User: The target is a DUF4242 domain-containing protein from Roseobacteraceae.

Target sequence: MDLYMIRRRSAWADESELEKTAETSARIGNEDMPDKVRWIRSYVIKERDGRLGTACIYEAVDEDALREHARCVGMPGDDILPIGATVVVRPDPA

Starting minibinder: MSKEERELALLERAFREAEREARRRFSNYKLVSGTATRLEEDWFLFDFWFREYDSNAPYNLKVTVFVELDENGDPWMNFHVEQ

This is the structural model for those sequences.
């Protein structure tokens, strides 16, 4: 499986709404699609409009598996980015 | 300026803004490492690892910073802390 990031912009009004979706997402990924998707982590993003979005990291067999997972959960699944090269940056001493 | 030079300049700007703010928020820790990932032309993910000054651990905090730059180059940042 390969690593992907899914950006879900401004999809939730508050943290309570997001937590309900996250519970469903974890259940579907772990119970219904464990051989196709594996949730790694999600970052909650406070959007400029005051709503909540996420940046979520998954392993998946392909992008279609991620779209199917999102469809089953009932959340956005269109903004998928394959995770590319990470550059190691050593910060200057303070 | 070429497209590659502009993209590098945007990355460098976003990283400087994220590092400056991370050092300000976590000024009582030592910044020991960092990584940078471009997600889109104007959207970035930076990981910063911090250590307590008197600690022998490799790090005590991991701070992830998402940075979006607007058309003027102004950053919108989101911080996530893990221990």
């Amino acid at each position: 499986m390969d690593l992907y990031m899914i950006r879900r912009r401004s999809a939730w009004a508050d943290e309570s709404e997001l937590e309900k979706t996250a519970e469903t997402s974890a259940r579907i990924g772990n119970e219904d699609m464990p051989d196709k998707v594996r949730w790694i982590r999600s970052y909650v993003i406070k959007e400029r409009d005051g709503r909540l979005g996420t940046a979520c990291i998954y392993e998946a067999v392909d992008e279609d598996a991620l779209r199917e997972h999102a469809r089953c959960v009932g959340m956005p699944g269109d903004d998928i980015l394959p995770i590319g090269a990470t550059v190691v940056v050593r910060p200057d001493p303070a | 300026m070429s497209k590659e030079e502009r993209e590098l300049a945007l990355l460098e700007r976003a990283f400087r803004e994220a590092e400056r703010e991370a050092r300000r928020r976590f000024s009582n820790y030592k910044l020991v490492s960092g990584t940078a990932t471009r997600l889109e032309e104007d959207w970035f993910l930076f990981d910063f690892w911090f250590r307590e000054y008197d600690s022998n651990a490799p790090y005590n905090l991991k701070v992830t910073v998402f940075v979006e730059l607007d058309e003027n180059g102004d950053p919108w940042m989101n911080f996530h802390v893990e221990q």

Every structure and outcome here is computed, not measured.

What happens with binder Leu31 to Ile, Thr35 to Ile and Leu39 to Ser?

Model: Leu31 has no steady contact, while Thr35 touches target Thr86 and Leu39 touches target Met5. The variant ranks far lower, with no reliable pose. Lost packing at Met5 may contribute, but no change is isolated.

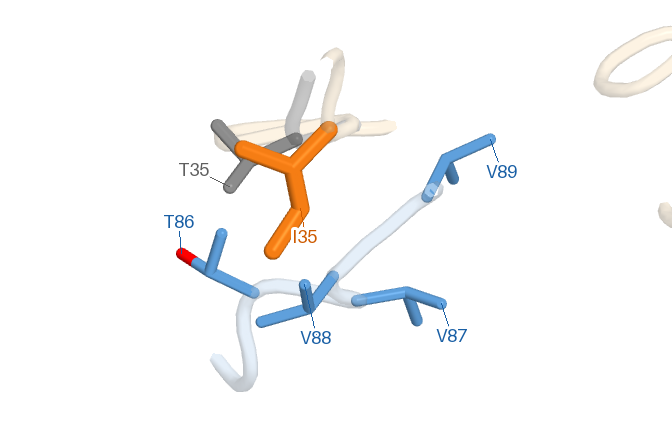
Thr35 to Ile, overlaid on the parent's pose near target Thr86, with the old side chain gray, the new orange and the target blue. Here and below, any dashes link polar atoms that lie close in one sampled model; some don't hold up in repeat predictions, and the text doesn't count them.

User: And Ala14 to Leu, Trp43 to Phe and Asn78 to Asp?

Model: Ala14 lacks steady contacts. Trp43 rests against target Met5, Arg7, Ala55 and Leu81, and Asn78 touches target Ile45 and hydrogen-bonds to the Lys46 backbone. This is a much poorer predicted binder, and its uncertain placement leaves the cause open.

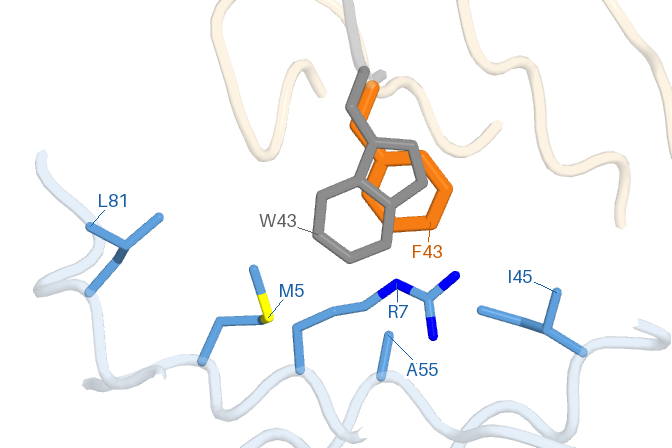
Trp43 to Phe near target Met5, Arg7, Ala55 and Leu81.

User: What about Asn78 to Ile alone?

Model: Replacing this partner of target Ile45 and Lys46 ranks far lower, without a dependable pose. Isoleucine's side chain cannot hydrogen-bond, so the amide's bond to the target backbone probably matters.

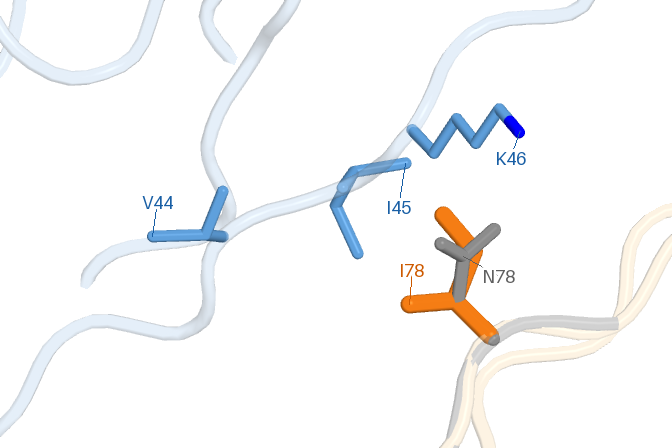
Asn78 to Ile, overlaid near target Ile45 and Lys46.

User: Phe26 to Leu, Glu40 to Lys and Trp43 to Phe?

Model: Phe26, in a loop, has no steady contact. Glu40 forms a salt bridge with target Arg9, sits near Asp79 and, like binder Trp43, touches target Leu81. The variant ranks far lower and cannot be placed confidently. Disturbing neighboring contacts together may be costly.

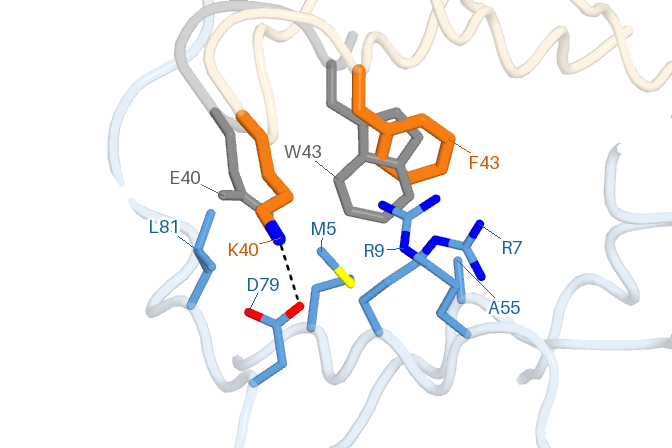
Trp43 to Phe and Glu40 to Lys near target Met5, Arg9 and Leu81.

User: Ser33 to Tyr with Glu40 to Lys?

Model: Ser33 grazes target Pro91, and Glu40 pairs with target Arg9. The result is a much poorer predicted binder with no clear pose. This parent may depend on that salt bridge.

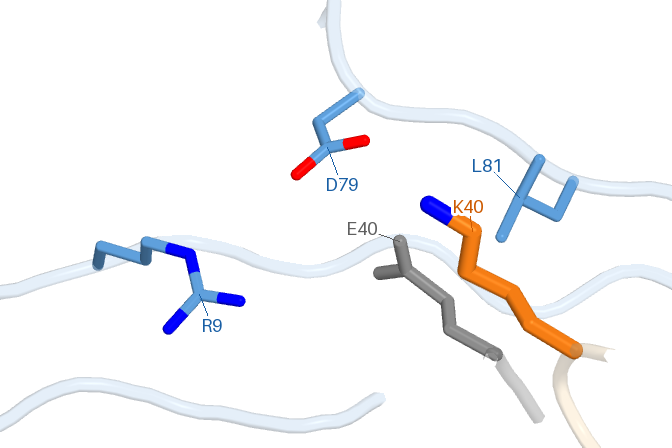
Glu40 to Lys near target Arg9, Asp79 and Leu81.

User: Ser33 to Ile, Glu40 to Trp and Trp76 to Phe?

Model: Besides those same positions, this alters Trp76, which lies against target Glu47 and Arg48 and hydrogen-bonds to the Lys46 backbone. It ranks far lower. The pose is uncertain, but the new side chains can supply neither that bond nor the salt bridge, a plausible cost.

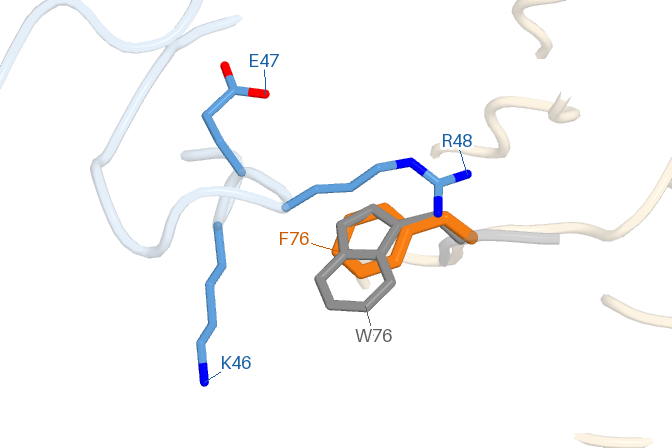
Trp76 to Phe, overlaid near target Lys46, Glu47 and Arg48.

User: Glu41 to Arg with Trp43 to Phe?

Model: Loop residue Glu41 has no steady contact, while Trp43 covers the patch around target Met5. This one ranks lower, with no trustworthy pose to show which change is responsible.

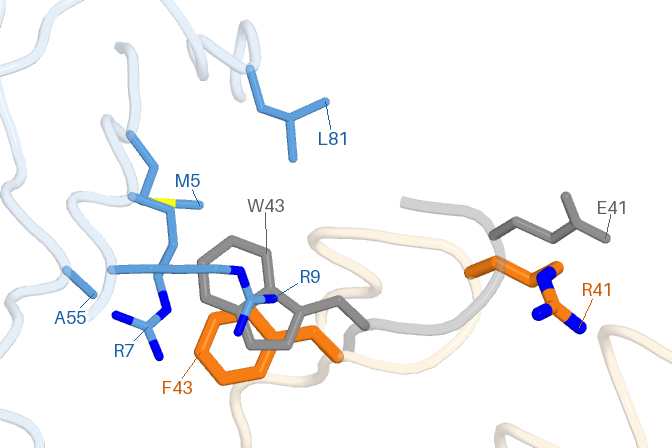
Trp43 to Phe and Glu41 to Arg near target Met5, Arg7 and Arg9.

User: Ser33 to Tyr with Phe50 to Leu?

Model: Ser33, on the first strand, only brushes target Pro91, and Phe50, on the second, has no steady contact. The variant ranks higher and becomes the parent. Tyr33 packs against target Val88, Leu50 gains no contact, and binder Lys62 no longer sits near the like-charged target Arg41. The ring's added packing may explain the gain, though the changes are not separated.

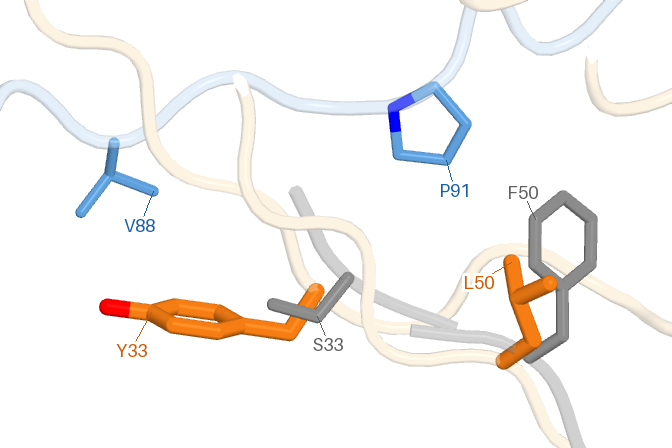
Ser33 to Tyr and Phe50 to Leu, with target Val88 and Pro91.

User: Glu12 to Leu, Lys30 to Arg and Phe66 to Leu?

Model: Only Phe66, on the third strand, has steady contacts, with target Met5, Tyr43, Ile45 and Ala55. The variant ranks far lower than the new parent and lacks a reliable pose. Leucine may underfill that patch in this setting, or the other changes may hurt.

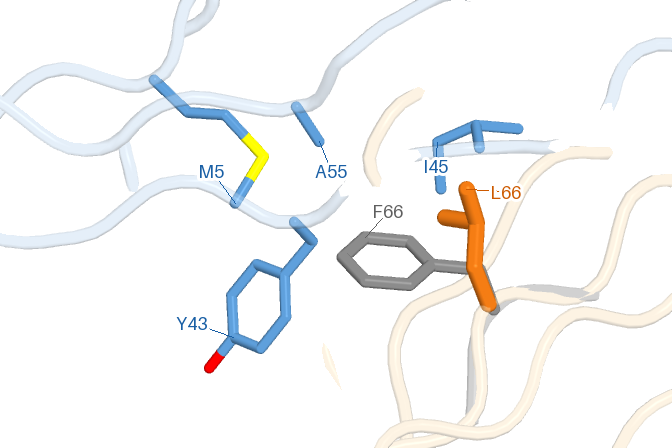
Phe66 to Leu, overlaid near target Met5, Tyr43, Ile45 and Ala55.

User: Leu8 to Met with Glu40 to Lys?

Model: Helix residue Leu8 has no steady contact, and Glu40 still pairs with target Arg9. This is a much poorer predicted binder with uncertain placement, again possibly from losing the salt bridge.

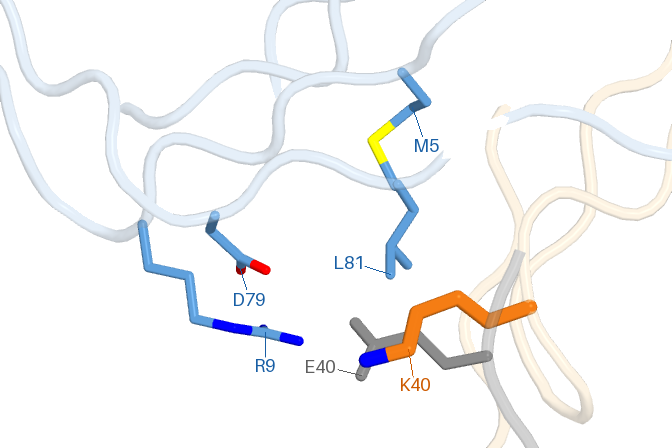
Glu40 to Lys near target Met5, Arg9 and Asp79.

User: Glu19 to Ile alone?

Model: Glu19 sits in the helix without a steady target contact. The variant ranks far lower and has no convincing pose, which the contacts do not explain.

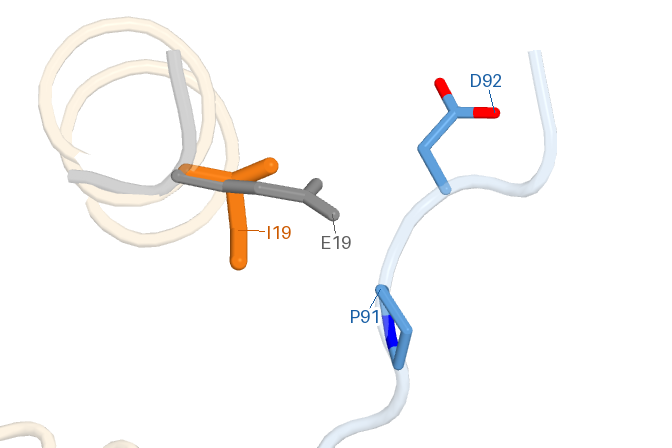
Glu19 to Ile, overlaid with target Pro91 and Asp92.

User: Gly34 to Val with Pro75 to Glu?

Model: Gly34 shares a backbone hydrogen bond with target Val89, and Pro75 skims target Arg48. The pair ranks far lower, with no settled pose. Valine might crowd the backbone pairing, though losing proline could also matter.

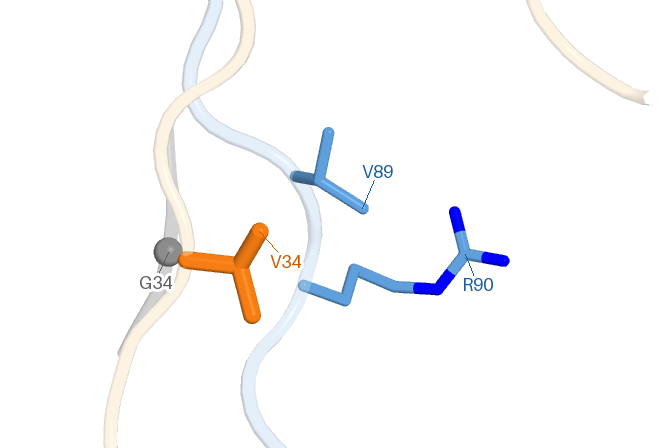
Gly34 to Val near target Val89 and Arg90.

User: Trp43 to Phe with Phe66 to Leu?

Model: Both touch target Met5 and Ala55; Trp43 also reaches target Arg7 and Leu81, and Phe66 target Tyr43 and Ile45. Together they give a better predicted binder, which becomes the parent.

Phe43 trades target Leu81 for Ile45, and Leu66 keeps target Tyr43 and Ile45. Binder Glu40 gains target Met5, binder Leu45 gains target Tyr43, and binder Glu68 adds a salt bridge to target Arg7. Both changes appear separately in lower-ranking variants with other partners, so shrinking the two together may let their neighbors settle closer.

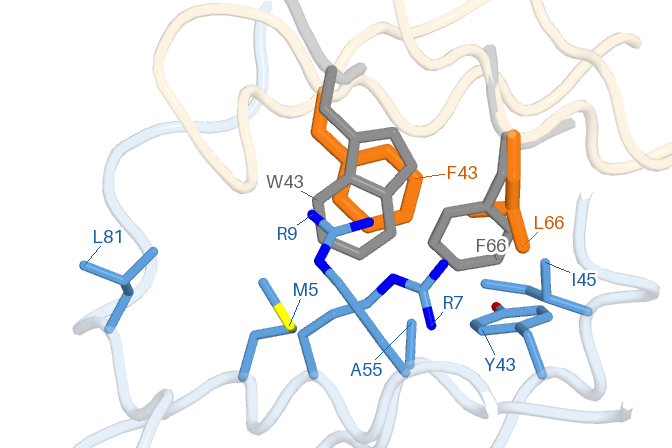
Trp43 to Phe and Phe66 to Leu near target Met5, Arg7, Tyr43 and Ile45.

User: Glu68 to Asp alone?

Model: Glu68, on the third strand, bridges to target Arg7 and Arg9, close to the like-charged Glu47. The variant ranks higher and is carried forward. Aspartate has the same partners, so the contacts offer no clear explanation; perhaps its shorter chain holds the charge more steadily.

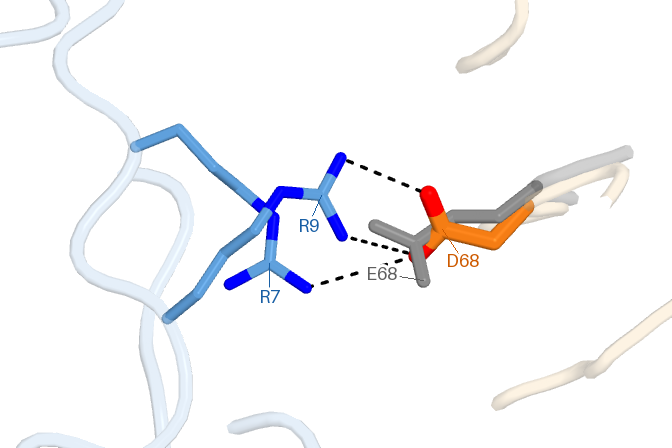
Glu68 to Asp near target Arg7 and Arg9.

User: Glu40 to Lys, Asp74 to Glu and His80 to Tyr?

Model: Glu40 touches target Met5 and Leu81 and pairs with Arg9 near Asp79. On the fourth strand, Asp74 makes a backbone hydrogen bond to target Arg48, while His80 touches target Tyr43 and Val44 and bonds to the latter's backbone. This ranks higher and becomes the parent.

Lys40 keeps the packing and now pairs with target Asp79, Glu74 and Tyr80 preserve their contacts, and binder Asp68 is no longer near target Glu47. Lysine may work here because Asp68 already serves both target Arg7 and Arg9, but no single change can take the credit.

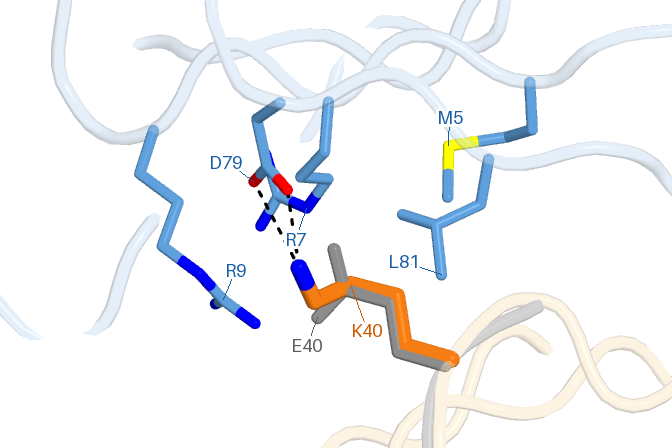
Glu40 to Lys near target Arg9, Asp79 and Leu81.

User: Leu31 to Glu with Phe46 to Tyr?

Model: Leu31 has no steady contact, and Phe46 just grazes target Val89. The outcome is a much poorer predicted binder. Neither new residue holds a contact, while binder Lys62 nears target Arg41 and binder Asp68 nears target Glu47. These like-charge pairs suggest an unfavorable shift.

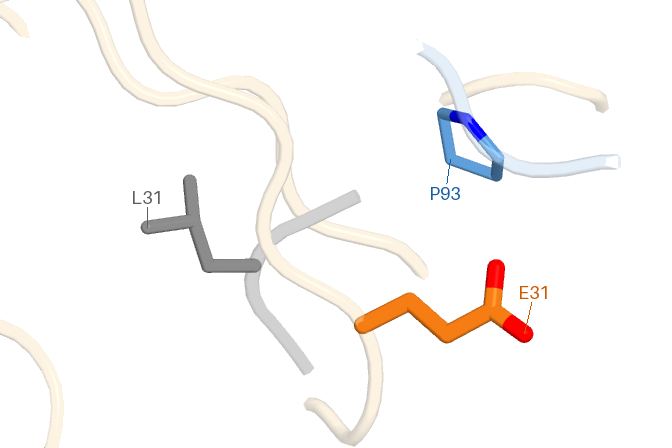
Leu31 to Glu near target Pro93, with the parent overlaid on the new pose.

User: Leu31 to Val with Leu39 to Phe?

Model: Of these first-strand residues, only Leu39 steadily touches the target, at Met5. The variant ranks far lower. Val31 gains backbone bonds to target Asp92, and Phe39 reaches target Met5, Ile57 and Ile83. However, binder Lys40 loses target Met5 and both like-charge pairs return, so the added contacts may come at the expense of overall fit.

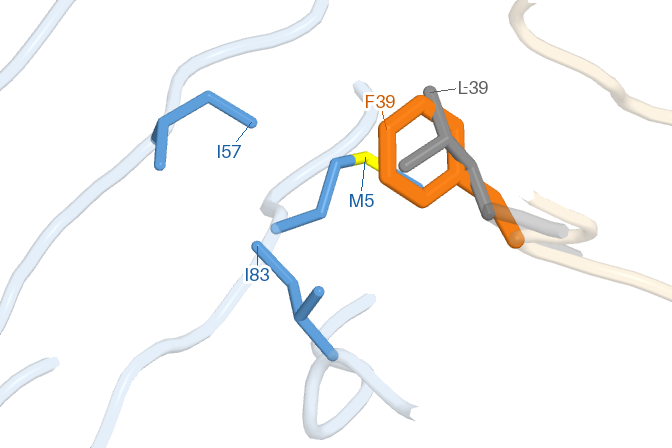
Leu39 to Phe near target Met5, Ile57 and Ile83.

User: Leu11 to Lys, Glu19 to Asp and Leu39 to Lys?

Model: The two helix residues lack steady contacts, while Leu39 rests on target Met5. This ranks far lower, with no dependable pose. A charge in that nonpolar patch is one possible cause.

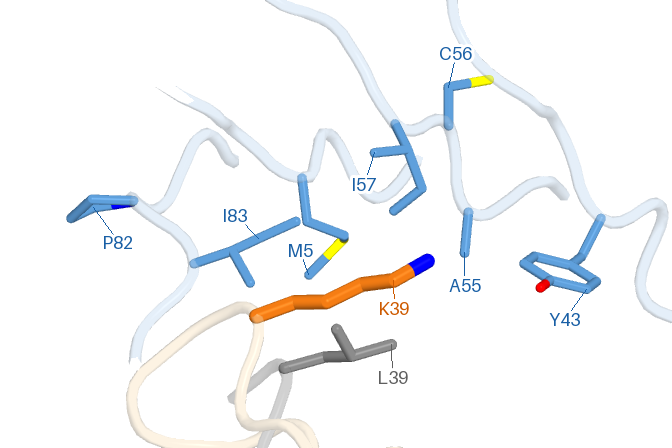
Leu39 to Lys, overlaid near target Met5, Ile57 and Ile83.

User: Phe15 to Ile with Asp68 to Pro?

Model: Phe15 reaches from the helix to target Val89. Asp68 bridges to target Arg7 and Arg9 and makes a backbone bond to Arg48. The variant is a much poorer predicted binder with unresolved placement. Proline removes the charge and may distort the strand, though losing the helix's ring could contribute.

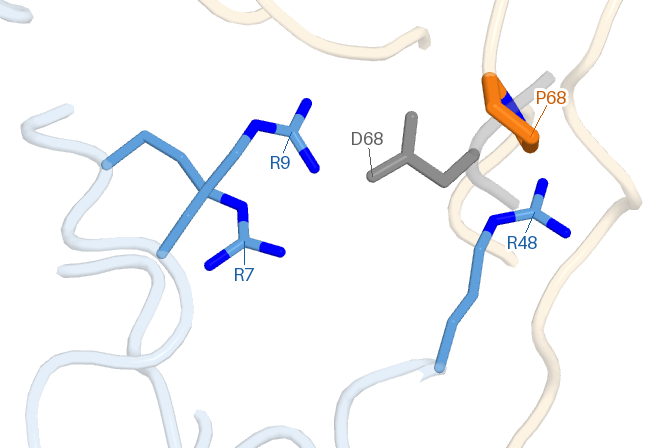
Asp68 to Pro, overlaid near target Arg7, Arg9 and Arg48.

User: Which design is best overall, and what does this target want?

Model: The current parent is best, ranking far higher than the start, with a confidently predicted interface. It carries Ser33 to Tyr, Glu40 to Lys, Trp43 to Phe, Phe50 to Leu, Phe66 to Leu, Glu68 to Asp, Asp74 to Glu and His80 to Tyr.

Its sequence: MSKEERELALLERAFREAEREARRRFSNYKLVYGTATRLKEDFFLFDFWLREYDSNAPYNLKVTVLVDLDENGEPWMNFYVEQ

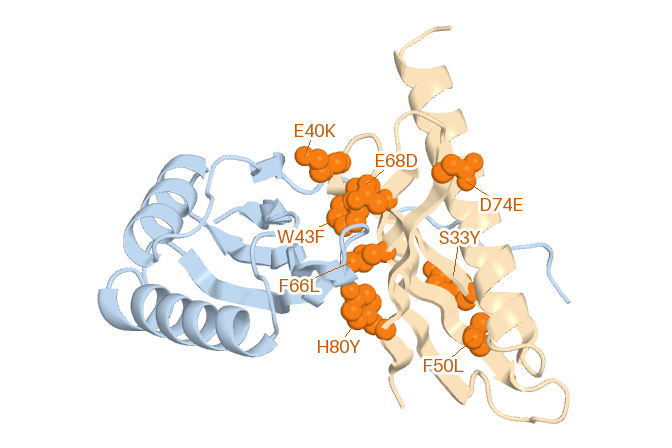
The final complex, with the target pale blue, the binder pale orange and side chains that differ from the start as orange spheres.

The predictions favor a nonpolar center, with binder Leu39, Phe43, Leu45 and Leu66 covering target Met5, Tyr43, Ile45 and Ala55. The sizes at binder positions 43 and 66 seem best chosen together. Nearby, they favor a short acid at binder position 68 for target Arg7 and Arg9 and, in that setting, accept Lys40 facing target Asp79.

Hydrogen bonds to the target backbone hold both edges. On one, binder Gly34 and Ala36 pair with target Val87, Val89 and Arg90, flanked by the binder's Phe15 and Tyr33 rings. On the other, binder Trp76, Asn78 and Tyr80 supply side chains that bond to target Lys46 and Val44.

The predictions disfavor isoleucine at binder positions 19 and 78. Less certainly, since other changes accompany them, they disfavor polar or bulkier residues at 39, valine at 34 and proline at 68. Extra contacts appear to be no bargain when they also bring like charges together.